User: The target is the YciI family protein from Pantoea dispersa.

Target sequence: MLFSITLHYLHSSEELKLHADAHKQWLSQSIRTGNIIFAGPVNDGSGGYILAQYADETELTRSLSADPFVSFGLVETEFRAVTAAICAEPFARQWAAESKAIPINA

Starting minibinder: VSAEELYREVMRLLRRAEEELEKNPKNVKDPKFRRFIISLVHQALYLYPPLIQDPGVARQLSPEELERIEAEIQAAFRRIRRYFRRR

However plausible, all structures and binding effects here are predicted, not measured.

What does p.His42Thr + p.Gln53Tyr do to the binder?

Model: Predicted binding is much weaker. Binder His42 originally hydrogen-bonds to target His19 and rests against His19 and Ala22, while binder Gln53 meets target Ser63. The mutant cannot be placed reliably, and neither edit can be blamed alone.

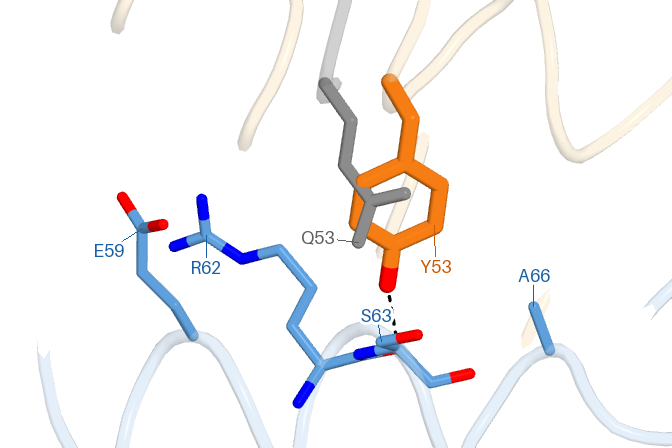
Binder edit p.Gln53Tyr, with the old side chain gray, the new one orange, and target Glu59, Arg62, Ser63 and Ala66 blue. Dashes in these pictures mark polar contacts in a single prediction; the text goes by what most predictions agree on, which may be fewer bonds.

User: What about p.Leu45Ile?

Model: It is expected to reduce affinity sharply. Binder Leu45, on helix 3, nestles against target Ala66, Pro68 and Ser71; isoleucine yields no dependable complex. The two are the same size, so branching nearer the backbone probably spoils the fit.

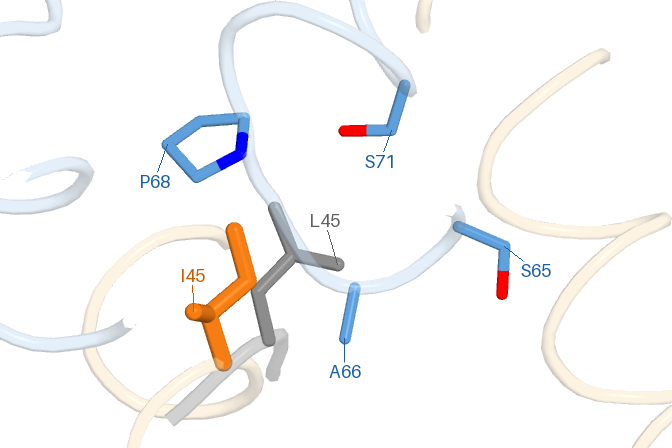
Edit p.Leu45Ile beside target Ser65, Ala66, Pro68 and Ser71.

User: And p.Leu45Val + p.Tyr46Ser?

Model: The pair is predicted to be very harmful, leaving the binding mode uncertain. Valine shortens binder position 45 and branches early, like isoleucine. Serine removes the binder ring lying against target Gln25 and Gln29, though its share of the loss is unknown.

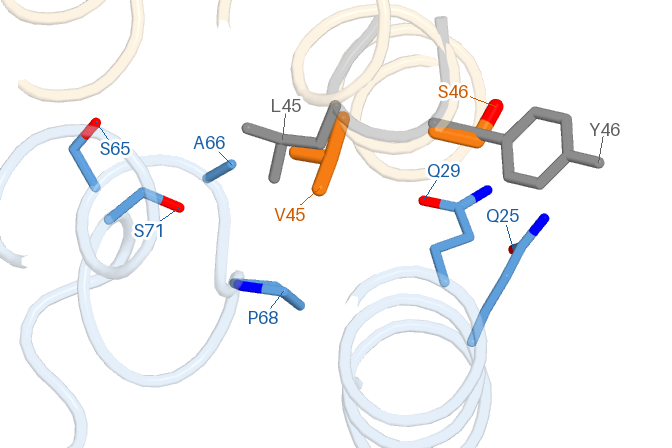
Edits p.Leu45Val + p.Tyr46Ser with target Gln25, Gln29, Ala66, Pro68 and Ser71.

User: How does p.Leu45Ala + p.Arg81Lys fare?

Model: It is predicted to weaken binding greatly, and no convincing arrangement emerges. Binder Arg81, on helix 5, normally hydrogen-bonds to the target's Val70 backbone and leans on its Phe72. Lysine may not reproduce this, but alanine's loss of leucine bulk could also explain the result.

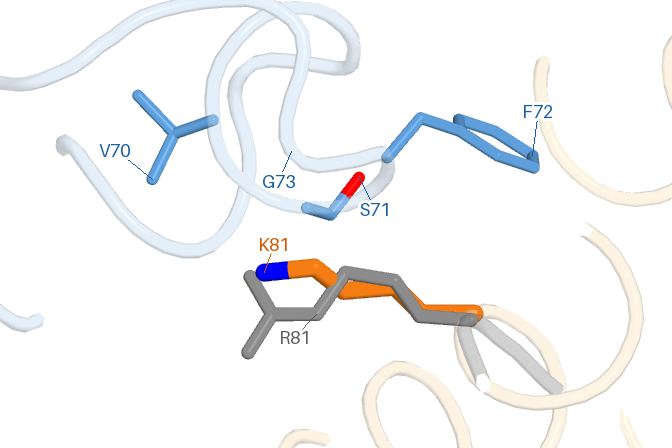
Edit p.Arg81Lys near target Val70, Ser71, Phe72 and Gly73.

User: What happens with p.Glu70Arg + p.Gln74Asn?

Model: Predicted binding is far weaker. Binder Glu70 starts with a salt bridge to target Arg62, and binder Gln74 with a hydrogen bond to target Ser65. Charge repulsion and a shorter amide are plausible causes, but the mutant's geometry is too uncertain to tell.

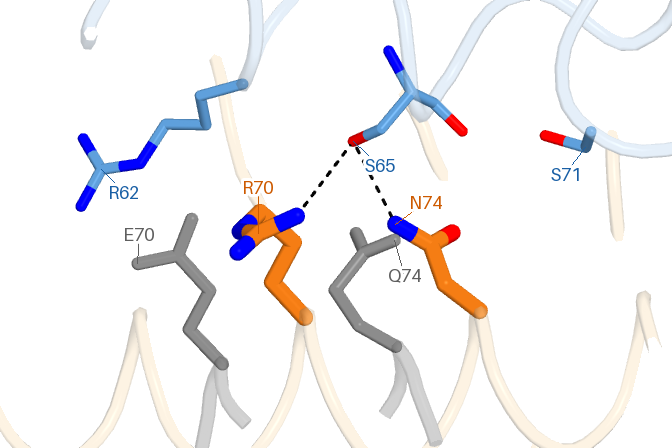
Edits p.Glu70Arg + p.Gln74Asn with target Arg62, Ser65 and Ser71.

User: And p.Tyr46Met?

Model: This is predicted to be harmless but no improvement, so the starting sequence remains the working design. Methionine still meets target Gln25, while the packing and backbone hydrogen bond with target Gln29 disappear. Those contacts appear dispensable.

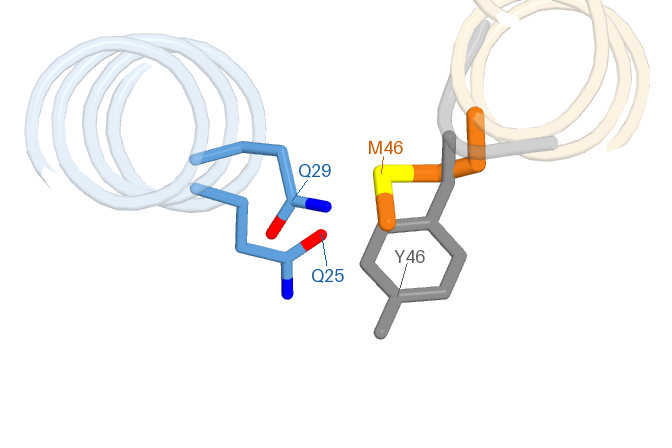
Edit p.Tyr46Met beside target Gln25 and Gln29.

User: What about p.Gln74Leu + p.Phe84Leu?

Model: Predicted binding is about the same. Binder Leu74 cannot hydrogen-bond to target Ser65 and only grazes it, while binder Leu84 keeps the hydrophobic contact with target Phe72.

Elsewhere, binder Gln53 gains a hydrogen bond to target Ser63. Binder Arg34 loses its salt bridge to target Glu15, and binder Ile38 and Leu45 lose contact with target Leu18 and Ser71, respectively. The interface seems to absorb this reshuffling.

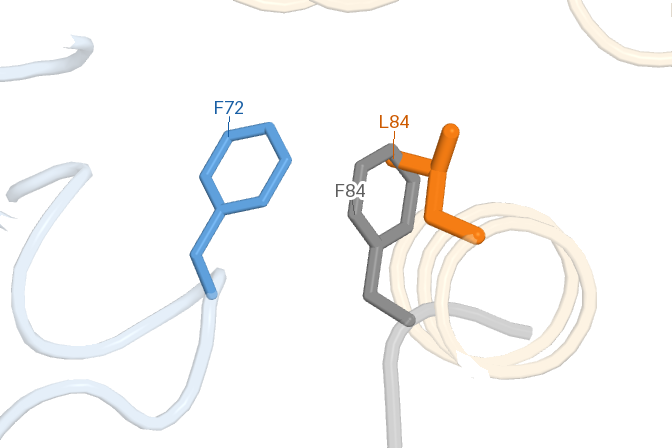
Edit p.Phe84Leu beside target Phe72.

User: What does p.Ile38Val do?

Model: Expected affinity hardly changes. Although one carbon smaller, valine reaches the same target residues, Leu18, His19 and Phe72, and binder Arg34 now also touches target Leu18. Either branched hydrophobic side chain seems adequate.

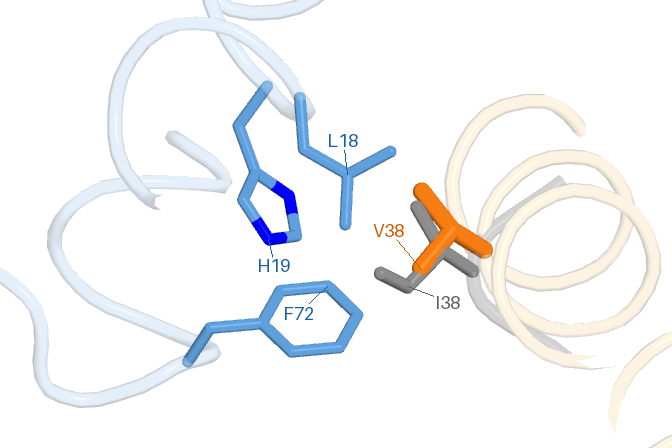
Edit p.Ile38Val with target Leu18, His19 and Phe72.

User: And p.Arg85Gln?

Model: It is predicted to be neutral. Binder Arg85 only brushes target Gly73, and glutamine skims target Phe72 and Gly73. Positive charge at this edge probably contributes little.

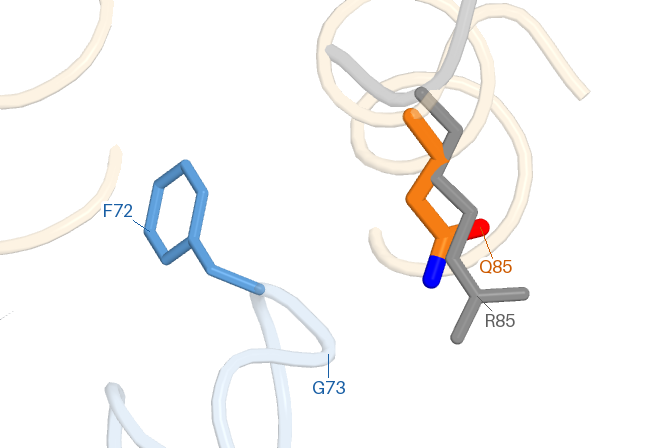
Edit p.Arg85Gln near target Phe72 and Gly73.

User: How about p.His42Phe + p.Glu70Met?

Model: This mutant is expected to reduce affinity severely, and its placement is unresolved. Phenylalanine cannot supply the hydrogen bond to target His19, nor methionine the salt bridge to target Arg62. Either loss might matter, as might the larger ring.

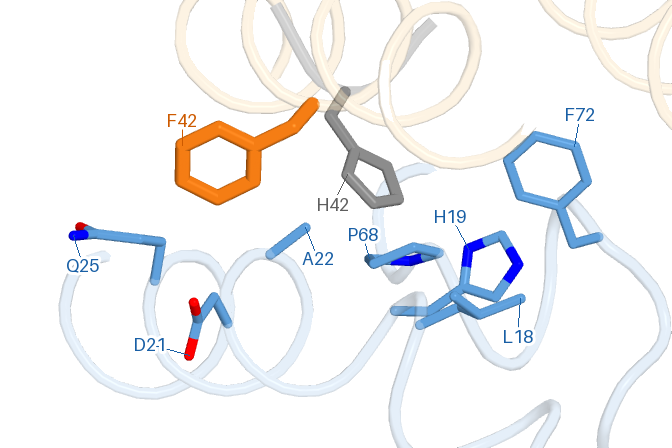
Edit p.His42Phe among target residues including His19, Ala22, Pro68 and Phe72.

User: What comes of p.Tyr46Thr + p.Arg85Asn?

Model: Predicted binding is essentially unchanged, and the working design stays unedited. Binder Thr46 gives up tyrosine's contacts with target Gln29 and scarcely reaches Gln25. Binder Asn85 remains peripheral, brushing target His11 and Phe72 instead of Gly73. Both positions look permissive.

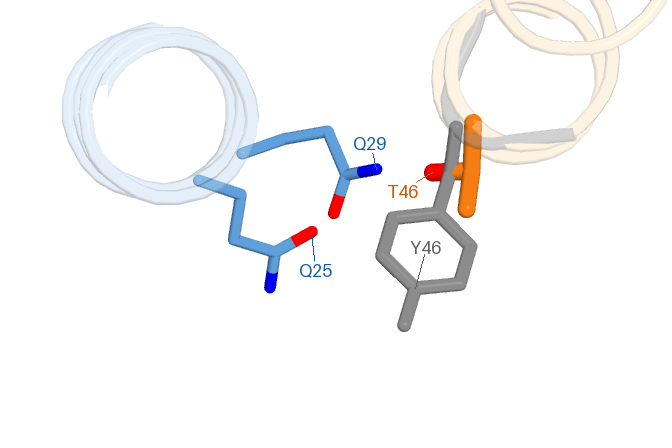
Edit p.Tyr46Thr beside target Gln25 and Gln29.

User: And p.Ile52Trp?

Model: Predicted binding is much stronger, and this mutant becomes the working design. Both side chains, on binder helix 3, lie against target Arg62, and binder Gln53 loses its packing with target Ser63, so the contacts alone do not explain the gain. Tryptophan's broad ring may cover more of the arginine or offer a cation-pi interaction.

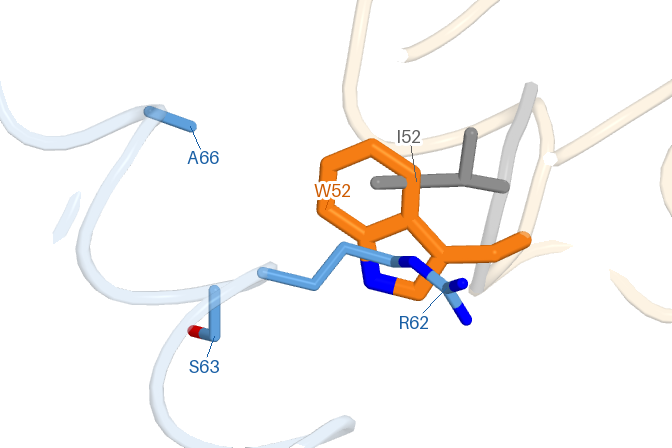
Edit p.Ile52Trp with target Arg62, Ser63 and Ala66.

User: With binder Trp52 in place, what does p.Tyr46Gly do?

Model: It is predicted to be harmless, without a gain to carry forward. Tyrosine rests on target Gln25 and Gln29, whereas glycine makes no lasting contact. This tolerance suggests that valine was the main problem in p.Leu45Val + p.Tyr46Ser.

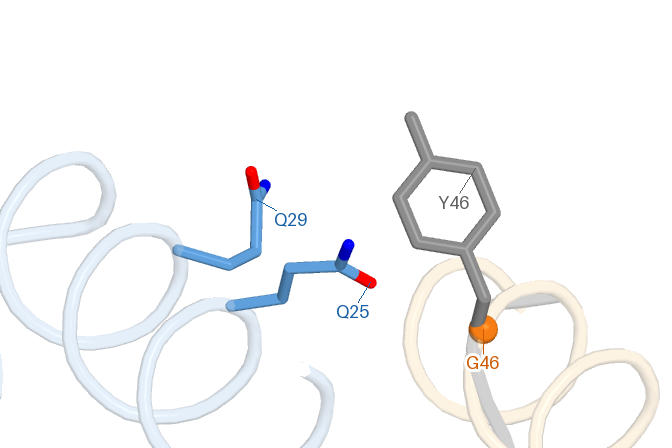
Edit p.Tyr46Gly beside target Gln25 and Gln29.

User: What about p.Arg16Lys?

Model: No real change in affinity is expected, and the edit is not kept. Neither side chain at this position on binder helix 1 engages the target consistently, and the charge is preserved.

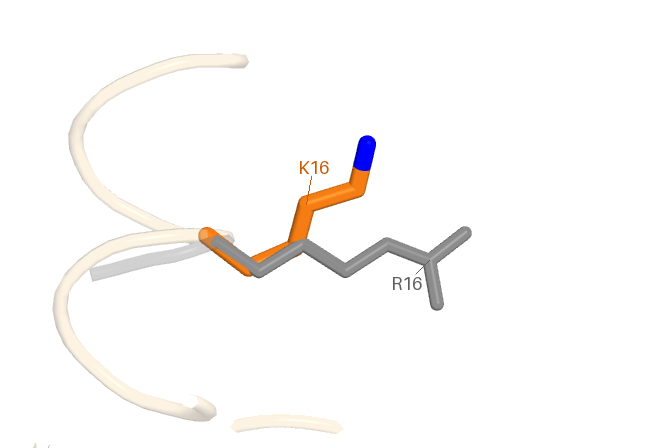
Edit p.Arg16Lys, with no target residue close enough to draw.

User: How does p.Glu20Val + p.Phe77Met fare?

Model: The pair is predicted to strengthen binding, and both edits join the working design. Binder Phe77 only skims target Ser65 and Ser71, whereas methionine settles against Ser71. Binder His42 gains contact with target Pro68, and binder Arg81 gains a hydrogen bond to the backbone of target Ser71, a residue that binder Leu45 no longer packs against.

Flexible methionine may fit this surface better than a rigid ring. Binder position 20 has no persistent target contact before or after, but an indirect contribution cannot be excluded.

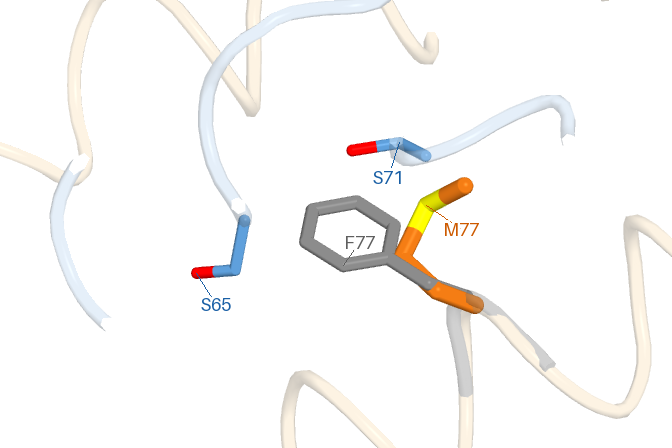
Edit p.Phe77Met near target Ser65 and Ser71.

User: And p.Tyr48Phe + p.Pro49Gln?

Model: Predicted binding is weaker, so neither edit is kept. Binder Tyr48 lightly touches target Arg62, Ser65 and Ala66, while phenylalanine sits against Ala66. Binder Gln49 trades proline's contact with target Ala66 for packing against target Trp26 and Gln29 and a hydrogen bond to Ser30.

Binder Gln53 also gains a hydrogen bond to target Asn35, while binder Tyr46 loses its backbone bond to target Gln29. These contacts do not readily explain the decline; proline may help set the local backbone shape, but the edits are not separated.

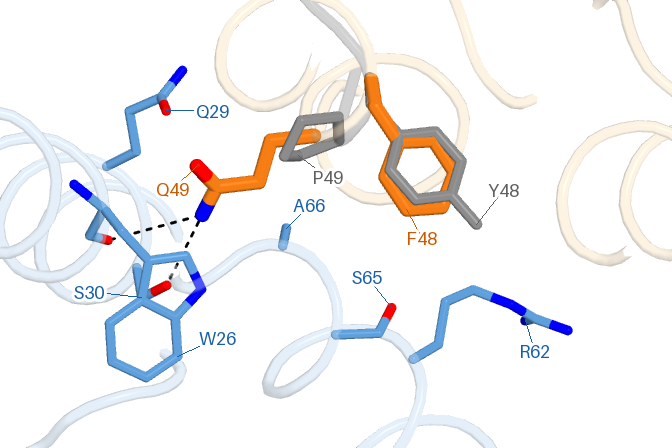
Edits p.Tyr48Phe + p.Pro49Gln with target Trp26, Gln29, Ser30, Arg62, Ser65 and Ala66.

User: Which design is best overall, and what does this target want?

Model: The best carries p.Glu20Val + p.Ile52Trp + p.Phe77Met, and its predicted binding is much stronger than the starting design's, with a confidently modelled interface.

Final sequence: VSAEELYREVMRLLRRAEEVLEKNPKNVKDPKFRRFIISLVHQALYLYPPLWQDPGVARQLSPEELERIEAEIQAAMRRIRRYFRRR

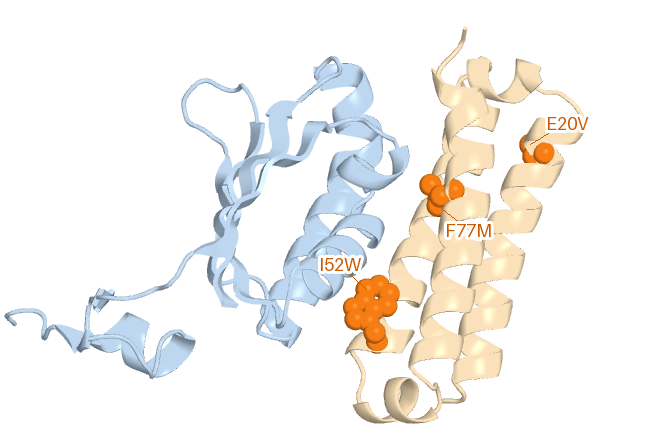
The final complex, with the target pale blue, the binder pale orange and the side chains that differ from the start as orange spheres.

The predictions favor a binder whose helices 3 and 5 surround target Arg62 and cover the stretch from Ala66 to Phe72. Against target Arg62, they favor tryptophan at binder position 52, the clearest single gain, alongside binder Leu66 and acidic Glu70. Against target Ala66 and Pro68, they favor leucine at binder position 45, where even isoleucine is predicted to be very harmful.

Binder Ile38, Val41, Arg81 and Phe84 surround target Phe72, with smaller hydrophobic residues tolerated at 38 and 84. The predictions also favor keeping the binder's hydrogen-bonding His42 and Arg81, and adding Met77 together with Val20, although this evidence, like that for Glu70, comes only from paired edits. Binder positions 46 and 85 accept varied side chains.

The edits to avoid, on these predictions, are those that shrink or reshape binder Leu45 and, less certainly, those that remove Glu70's negative charge, replace His42 or Arg81, or change Tyr48 and Pro49 together. Extra contacts alone do not ensure stronger predicted binding.